The binder, an antibody Fv, covers a surface of a DUF1292 domain-containing protein made of an acidic C-terminal helix and its tail, the neighbouring strands, and a loop bearing two lysines.

Target sequence: MSVSIKEAAMRRDEEGSYVGKTVFELEGHKAGYEINFFSKKGKDWDYSLSFADEPGSEELFLELDARLEEDDELFDLLLDAALDAEQA

Starting design: VH: QVQLVQSGAEVKKPGSSVKVSCKAFGGSISDGPVSWVRQAPGQGLEWMGRIVSILGITNYAQKFQGRVTLIADKSTNTAYMELSSLRSEDTAVYYCAGRSYRNGPRALDIWGQGTMVTVSS VL: DIQMTQSPSSLSASVGDRVTITCRASQGIDLQLAWYQQKPEKAPKSLIYAADDLESGVPSRFSGSGSGTDFTLTISSLQPEDFATYYCQQVYNNLYTFGGGTKVEIK

Computed backbone of the complex, before any changes:
């Protein structure tokens, strides 16, 4: 499955925690997605998924959300994009 | 496994430029950042910059700002480092390096074999 | 750019010794530090990432510690194959800076 990164960002908040995002599209999905990342020390990561702009298929969204929990390769690709974008 | 293979040794005159290539095998050059690191004889490692082709960004160490240009060519799966206005102190081995595995570590765990560039006065 | 100060610049030790190398960042870098081993005429090899996580295949005698500004690489029982130069590198702000290196000589 092909992933297209459209935007990525990472910043540190006042407490030094990481707050970031990656905006992306997937092959076979008409809607774009935004994943938001949070980590206090850059080691353990929380995330949330949303549609980037217009809502798409709820079924595909839920499948993607579930996939992100299990697919370390996809998750790391999206997180790495955000980390690589910091202070770019 | 991703492998980085660099172009051969070069001898250059002061004032000229050099362009070192770094071709990726077993992966795409656009899958992550490509860093360039040099090492003068008997000296330590010196990070020069990186290119993140998927994001369209480059970052250069302050020391090399204005003299170094990093390029990625997805069609040939090759990254390039060009260093201009060469001086004798630019004599060094030049490495390309990146991530060989996707698990989120921010370390350079894959390295090219190095390219010796000699600037003879 | 974030400066990385590594010490000592060199040391000599016997097989079996405990060796400690330190690295200090000019500002806080959380856990965003890597350690490398380089043998003569070879490309560097990644040993440790995220300050204390060993790369696959790295012997358990190597360990890393620290966070913020002060970091340590420890070799608990030095072996002949550990003769090398060791570098720390910050990866905090995407302008990855190396320390000056520590040459470890056996005997």
């Amino acid at each position: 499955m092909s992933v297209s990164i459209k935007e990525a960002a990472m910043r540190r908040d006042e407490e030094g925690s990481y707050v970031g995002k990656t905006v992306f599209e997937l092959e076979g999905h008409k809607a774009g997605y935004e994943i938001n990342f949070f980590s206090k020390k850059g080691k353990d990561w929380d995330y949330s998924l949303s549609f980037a702009d217009e809502p798409g298929s709820e079924e595909l969204f839920l499948e993607l959300d579930a996939r992100l929990e299990e697919d370390d390769e996809l998750f790391d690709l999206l997180l790495d994009a955000a980390l690589d974008a910091e202070q770019a | 496994q991703v492998q980085l293979v660099q172009s051969g040794a070069e001898v250059k005159k002061p004032g000229s430029s050099v362009k070192v290539s770094c071709k990726a095998f077993g992966g795409s050059i656009s899958d992550g950042p490509v860093s360039w690191v040099r090492q003068a004889p008997g000296q330590g490692l010196e990070w020069m910059g990186r290119i993140v082709s998927i994001l369209g960004i480059t970052n250069y160490a302050q020391k090399f700002q204005g003299r170094v240009t990093l390029i990625a060519d997805k069609s040939t799966n090759t990254a390039y480092m060009e260093l201009s206005s060469l001086r004798s102190e630019d004599t060094a081995v030049y490495y390309c390096a990146g991530r060989s595995y996707r698990n989120g570590p921010r370390a350079l765990d894959i390295w090219g074999q190095g390219t010796m560039v000699t600037v003879s006065s | 750019d974030i400066q990385m100060t590594q010490s000592p610049s060199s040391l000599s030790a016997s097989v079996g010794d405990r060796v400690t190398i330190t690295c200090r960042a000019s500002q806080g870098i959380d856990l965003q530090l890597a350690w490398y081993q380089q043998k003569p005429e070879k490309a560097p090899k990644s040993l440790i990432y995220a300050a204390d996580d060993l790369e696959s295949g790295v012997p358990s005698r190597f360990s890393g510690s620290g966070s913020g500004t002060d970091f340590t690489l420890t070799i608990s029982s030095l072996q002949p194959e550990d003769f090398a130069t060791y570098y720390c590198q910050q990866v905090y702000n995407n302008l990855y800076t190396f320390g000056g290196g520590t040459k470890v000589e056996i005997k």

Everything said here about binding, structures and outcomes alike, is computed rather than measured. Numbering is sequential along each chain. Binder residues are marked heavy or light, and unmarked residues are the target's. Each mutant is made from, and compared with, the best design so far, called the template.

## Light D30F

Q: Light D30, in CDR-L1, forms a salt bridge with target R12. Does light D30F make the binder stick better?

A: No, it makes predicted binding worse, and the template stays. The mutant has no reliable pose, but a plausible reason is that phenylalanine cannot pair with the arginine's charge.

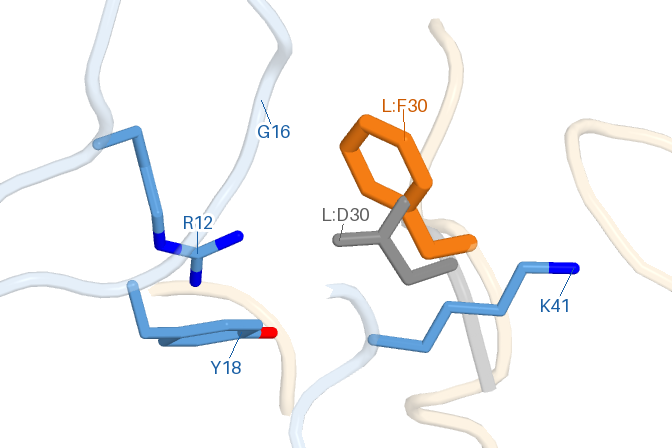
Light D30F overlaid on the template's pose near R12, Y18 and K41, with the old side chain gray, the new one orange and target residues blue. Here and below, any dashes link polar atoms that lie close in one sampled model; the text goes by what most predictions agree on, which may be fewer bonds.

## Heavy L55E/N103P, light Y92F

Q: Heavy L55 rests on D84 and A85, heavy N103 makes a backbone hydrogen bond to D76, and light Y92 lies against R12 and hydrogen-bonds to it. Has the heavy L55E/N103P, light Y92F version improved binding?

A: No, modelled binding has declined, and the pose is uncertain. Glutamate may be repelled by D84, proline restricts the backbone and phenylalanine lacks a hydroxyl, so any of them could be responsible.

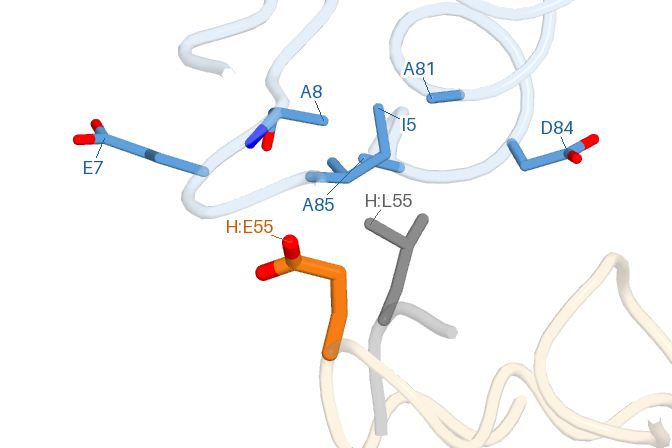
Heavy L55E near I5, E7, A8, A81, D84 and A85.

## Heavy P33W

Q: Heavy P33, in CDR-H1, sits against D84 on the helix. Does heavy P33W undermine what the template does well?

A: Yes, it is predicted to undermine it. No dependable pose emerges, perhaps because tryptophan is too bulky for the space proline fills.

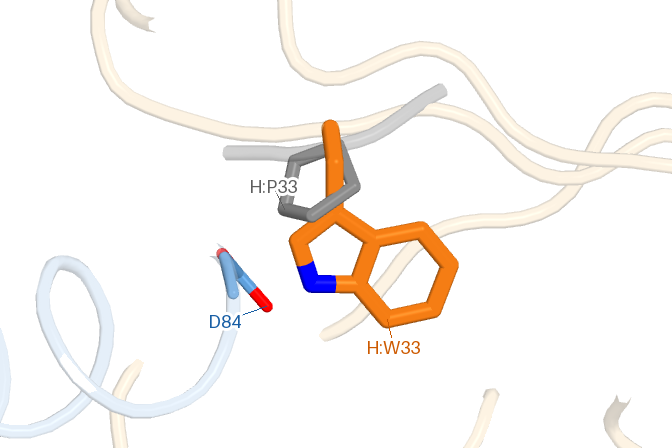
Heavy P33W beside D84.

## Light D30S

Q: The template still pairs light D30 with R12. Does light D30S make the binder hold more tightly?

A: No, it weakens computed binding and leaves the pose unresolved. A small polar side chain loses ground, as the large aromatic did, which suggests that the missing negative charge is the shared cause.

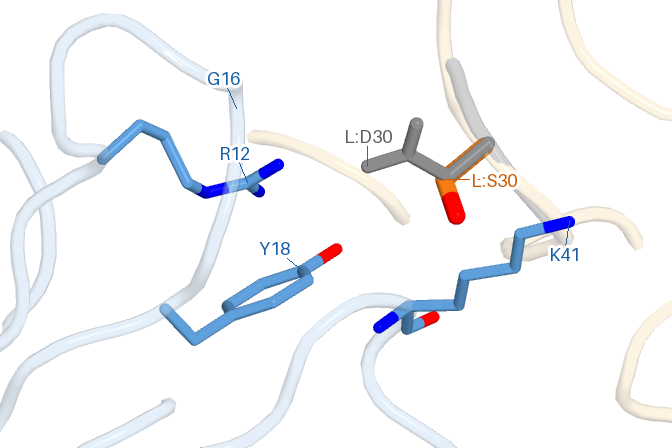
Light D30S overlaid on the template's pose near R12, Y18 and K41.

## Heavy I57T/R102K, light D30N

Q: Heavy I57 grazes D84 and A85, heavy R102 grazes E73, D76 and D80, and light D30 pairs with R12. Compared with the template, is binding better with heavy I57T/R102K and light D30N?

A: No, predicted binding has fallen, with no trustworthy pose. Asparagine keeps aspartate's shape without its charge, which fits the earlier light D30 results, though the heavy mutations may contribute.

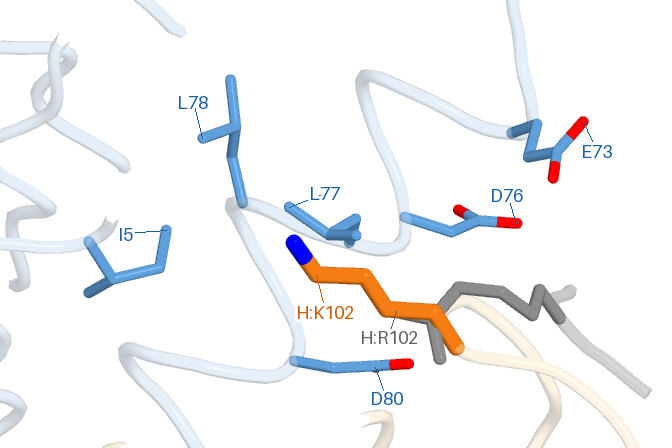
Heavy R102K overlaid on the template's pose near E73, D76, L77 and D80.

## Light Q32E

Q: Light Q32, in CDR-L1, only brushes Y18, K41 and G42. Does light Q32E undermine the template's hold?

A: No, it is predicted to build on it, and this mutant becomes the template. The glutamate forms a salt bridge with R12 and a hydrogen bond with Y18, while light N93 settles against A88. Heavy R50 loses its salt bridge to D84, and light Y92 its hydrogen bonds to R12. Another acid facing this basic patch apparently outweighs those losses.

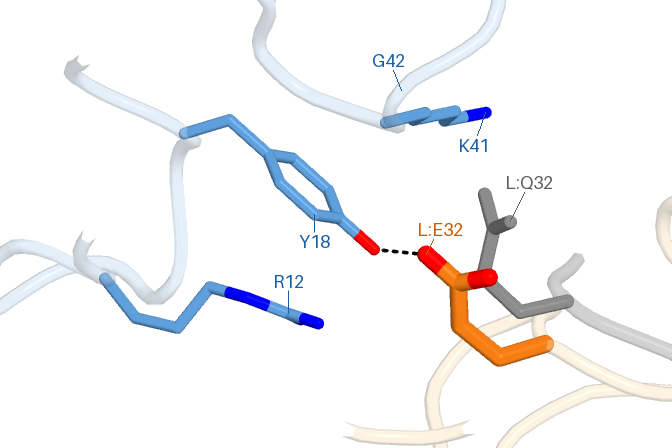
Light Q32E with R12, Y18, K41 and G42.

## Light N93Y

Q: Light N93, in CDR-L3, now lies against A88 at the target's tip. Does light N93Y make the binder stick better?

A: No, it makes modelled binding far worse. The mutant cannot be placed with confidence, and the tyrosine ring may simply not fit beside the tail.

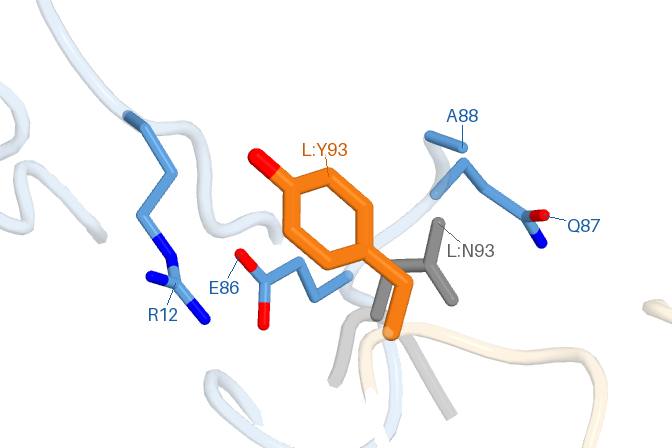
Light N93Y near R12, E86, Q87 and A88.

## Heavy P33L/R99W/Y101R

Q: Heavy P33 touches D84, heavy R99 lies on D80 and forms salt bridges with D80 and D84, and heavy Y101 rests on L77. Has the heavy P33L/R99W/Y101R version improved binding?

A: No, computed binding has declined sharply, and no reliable pose remains. Removing the arginine that pairs with two helix aspartates is a likely cause, although it is not tested alone.

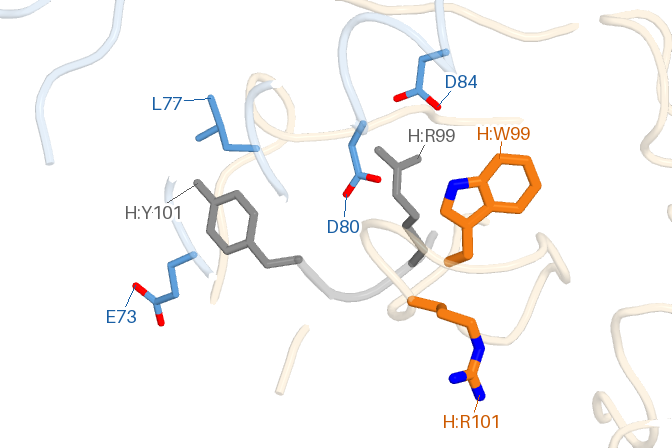
Heavy R99W/Y101R with E73, L77, D80 and D84.

## Heavy Y101R, light L31Y/D52H

Q: Heavy Y101 rests on L77, light L31 lies against K41 and K43, and light D52, in CDR-L2, forms a salt bridge with K43. Does heavy Y101R with light L31Y/D52H undermine the template?

A: No, predicted binding keeps pace, and the template stays. Heavy R101 only skims D80, neither new light residue holds a steady contact, and light N94 loses its hydrogen bond to the D84 backbone. Gains elsewhere may compensate: heavy R102 meets L77, and heavy N103 hydrogen-bonds to D76.

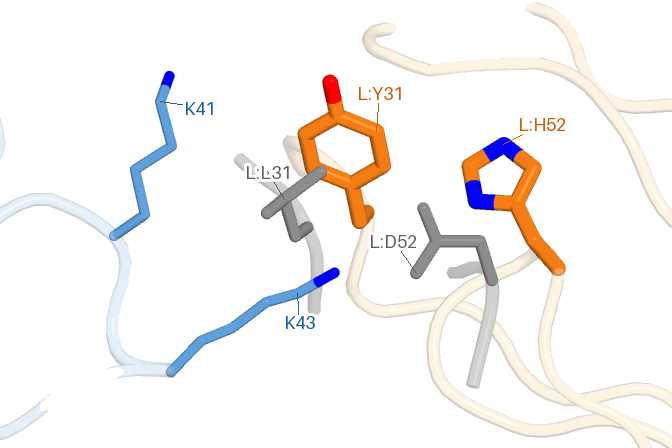
Light L31Y/D52H beside K41 and K43.

## Heavy G104A

Q: Heavy G104, in CDR-H3, makes only glancing contact with D80. Does heavy G104A help the binder stick?

A: Yes, it improves predicted binding and is carried forward. The alanine has no steady target contact, so contacts do not explain the gain. Replacing a flexible glycine may steady the loop.

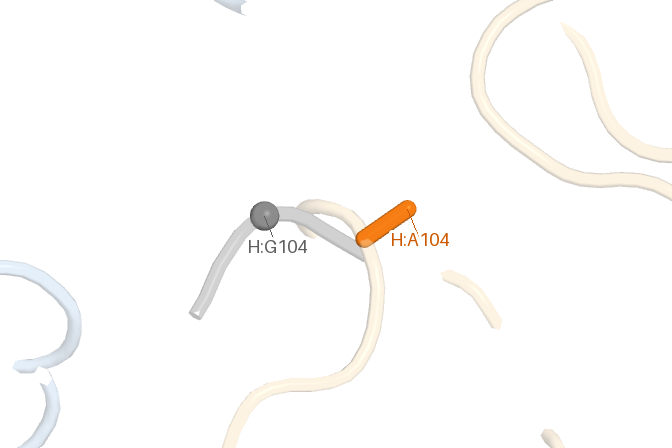
Heavy G104A, with no target residue near enough to draw.

## Heavy R102K, light E32Q/N94Y

Q: Heavy R102 has no lasting contact. Light E32 bonds to R12 and Y18 but lies near the like-charged E86, and light N94 hydrogen-bonds to the backbone of L83, D84 and E86. Is binding improved by heavy R102K with light E32Q/N94Y?

A: No, modelled binding has dropped steeply. Heavy K102 brushes D76, light Q32 keeps the Y18 bond without the salt bridge, and light Y94 leans on Q87 in place of the backbone bonds. Light Y92 regains a backbone hydrogen bond to R12, but light A50 loses one to K43 and light N93 leaves A88. The lost charge pair and loosened tail probably share the blame.

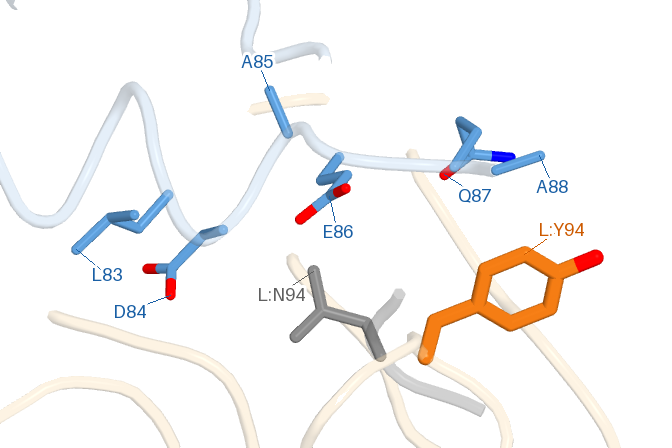
Light N94Y beside target residues L83 to A88.

## Light N93D

Q: Light N93 still rests on A88. Does light N93D undermine what the template does well?

A: Yes, it is predicted to undermine it severely. The aspartate hardly reaches A88, and the hydrogen bonds from light A50 to K43 and from light N94 to D84 disappear. Since size scarcely changes, the charge may be unwelcome near E86. Taken with the tyrosine result, this suggests a position suited to a compact, neutral residue.

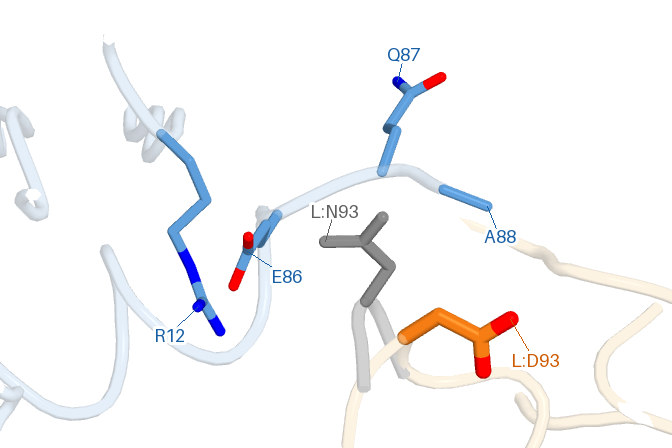
Light N93D near R12, E86, Q87 and A88.

## Light L31A/N93S/Y96W

Q: Light L31 lies against K41 and K43, light N93 touches A88, and light Y96 has no steady contact. Does light L31A/N93S/Y96W make the binder stick better?

A: No, it makes computed binding much worse, with an uncertain pose. Two contacting side chains shrink and a third residue grows, so the cause is unclear, though the result fits a preference for asparagine at light 93.

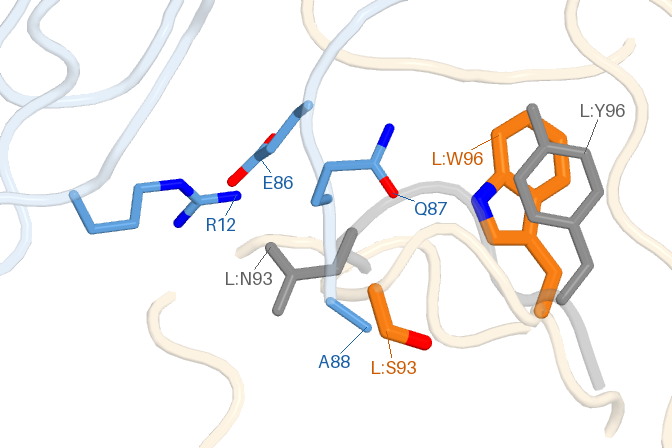
Light N93S/Y96W near R12, E86, Q87 and A88.

## Heavy N103H

Q: In this template, heavy N103 in CDR-H3 makes no lasting target contact. Has the heavy N103H version improved binding?

A: No, predicted binding is on a par, and the template stays. Histidine finds no steady partner either, which probably explains the tolerance.

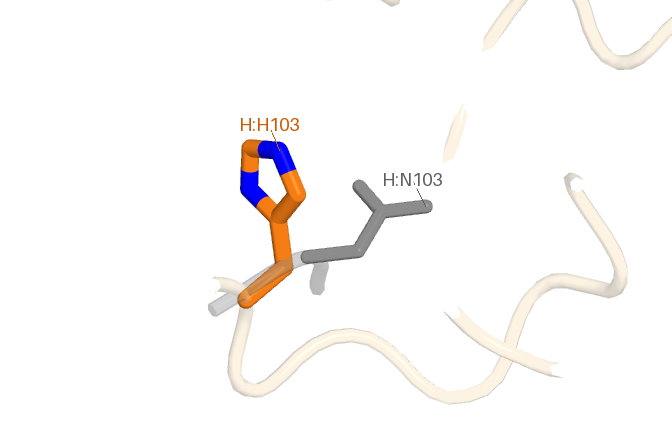
Heavy N103H, with no target residue near enough to draw.

## Heavy N103H/P105G, light Y92L

Q: Heavy N103 has no steady partner, heavy P105 sits on L83, and light Y92 lies against R12. Does heavy N103H/P105G with light Y92L undermine the template?

A: No, it is expected to build on it, and all three mutations are kept. Heavy H103 grazes D80, heavy G105 has no steady contact, and light L92 only brushes R12, none of which explains a gain. However, heavy R106 is no longer close to R12, which may relieve repulsion between the arginines. Because heavy N103H alone changes little, at least one of the other mutations seems necessary.

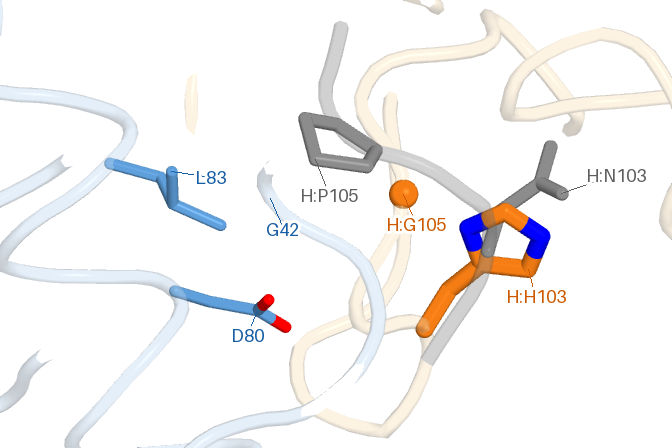
Heavy N103H/P105G with G42, D80 and L83.

## Heavy Y101L, light D30Y/E32N

Q: Heavy Y101 skims D76, L77 and D80, and light D30 pairs with R12. Light E32, still near E86, rests on Y18 and hydrogen-bonds to it. Does heavy Y101L with light D30Y/E32N tighten binding?

A: No, it makes predicted binding far worse, and no dependable pose emerges. Stripping two acids from CDR-L1 plausibly spoils its match to the basic patch, though heavy Y101L cannot be excluded.

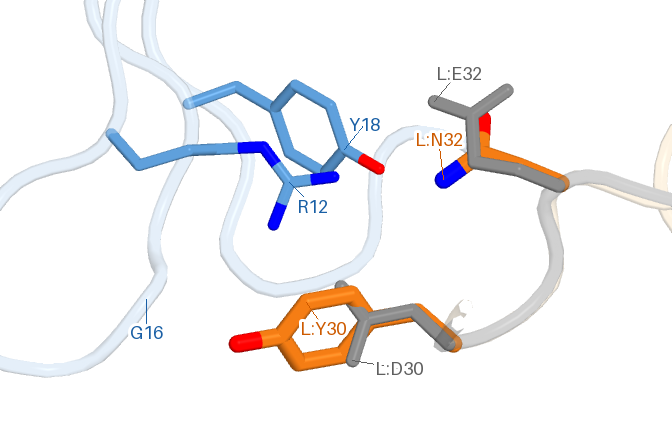
Light D30Y/E32N overlaid on the template's pose near R12, G16 and Y18.

## Heavy A104T, light L31V/L92S

Q: Heavy A104 lightly touches D76, L79, D80 and L83, light L31 lies against K41 and K43, and light L92 brushes R12. Has the heavy A104T, light L31V/L92S version improved on the template?

A: No, modelled binding has declined, although light D30 gains a hydrogen bond to Y18. Heavy T104 grazes L79 and L83, light S92 grazes R12, and light V31 holds only K43. The shorter valine's loss of K41 may matter, but no mutation is isolated.

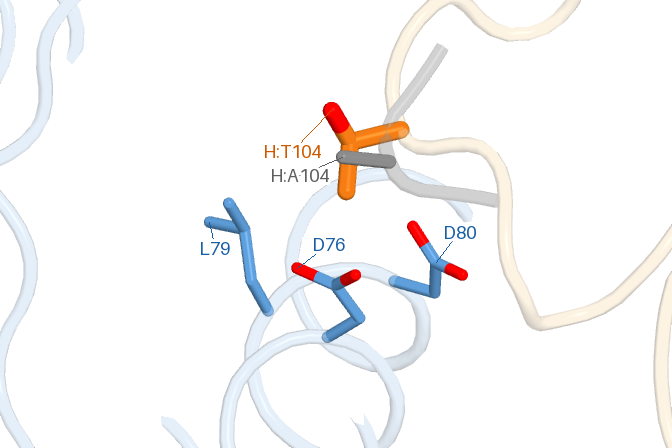
Heavy A104T near D76, L79 and D80.

## Heavy L55F/Y101E, light L31Y

Q: Heavy L55, in CDR-H2, rests on A8, D84 and A85, heavy Y101 skims D76, L77 and D80, and light L31 lies against K41 and K43. Does heavy L55F/Y101E with light L31Y undermine the template?

A: No, it is predicted to build on it, and the mutant becomes the template. Heavy F55 spreads across I5, E7, A8, A81 and A85, and heavy I57 gains contact with Q87. Heavy E101 has no steady partner, light Y31 keeps both lysines, and light E32 is no longer close to E86. The phenyl ring may better fill the largely nonpolar space between strand and helix, but the credit belongs to the three mutations together.

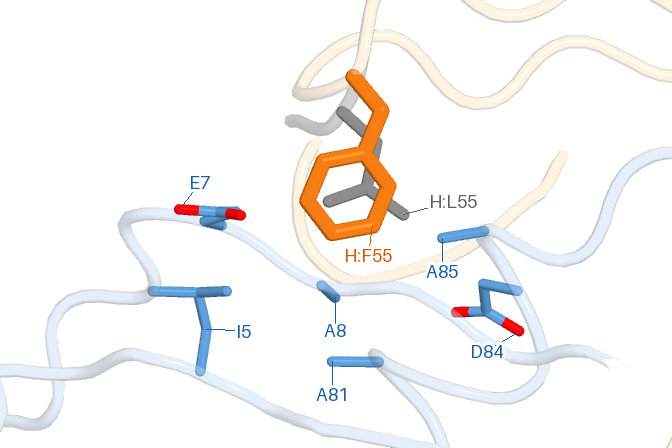
Heavy L55F with I5, E7, A8, A81, D84 and A85.

## What the target wants

The best design carries heavy L55F/Y101E/N103H/G104A/P105G and light L31Y/Q32E/Y92L. It is predicted to bind far better than the start, with a confidently modelled interface.

Final design: VH: QVQLVQSGAEVKKPGSSVKVSCKAFGGSISDGPVSWVRQAPGQGLEWMGRIVSIFGITNYAQKFQGRVTLIADKSTNTAYMELSSLRSEDTAVYYCAGRSERHAGRALDIWGQGTMVTVSS VL: DIQMTQSPSSLSASVGDRVTITCRASQGIDYELAWYQQKPEKAPKSLIYAADDLESGVPSRFSGSGSGTDFTLTISSLQPEDFATYYCQQVLNNLYTFGGGTKVEIK

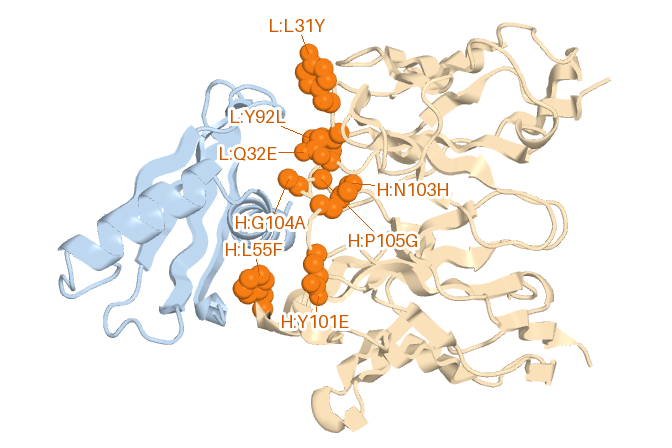
The final complex, with the target pale blue, the binder pale orange and side chains that differ from the start as orange spheres.

The predictions favor matching each charged patch with its opposite. On the acidic side, heavy R99 pairs with D80 and D84 and heavy R106 with E86, while heavy R50 hydrogen-bonds to the D84 backbone. On the basic side, light D30 pairs with R12 and K41, light D52 and light D53 with K43, and light E32 hydrogen-bonds to Y18. Single mutations support the acids at light 30 and 32 most directly.

Around these charges, the predictions favor hydrophobic side chains at heavy 54, 55 and 57, a compact proline at heavy 33, and leucine or tyrosine at light 31 along the lysines. Asparagines at light 93 and 94 hold the tail and nearby backbone, and alanine is preferred to glycine at heavy 104.

They argue against removing the CDR-L1 acids, placing tryptophan at heavy 33, or adding bulk or negative charge at light 93. Replacing heavy R99 or light N94, or putting an acid at heavy 55, also looks risky, though that evidence comes only from combined mutations.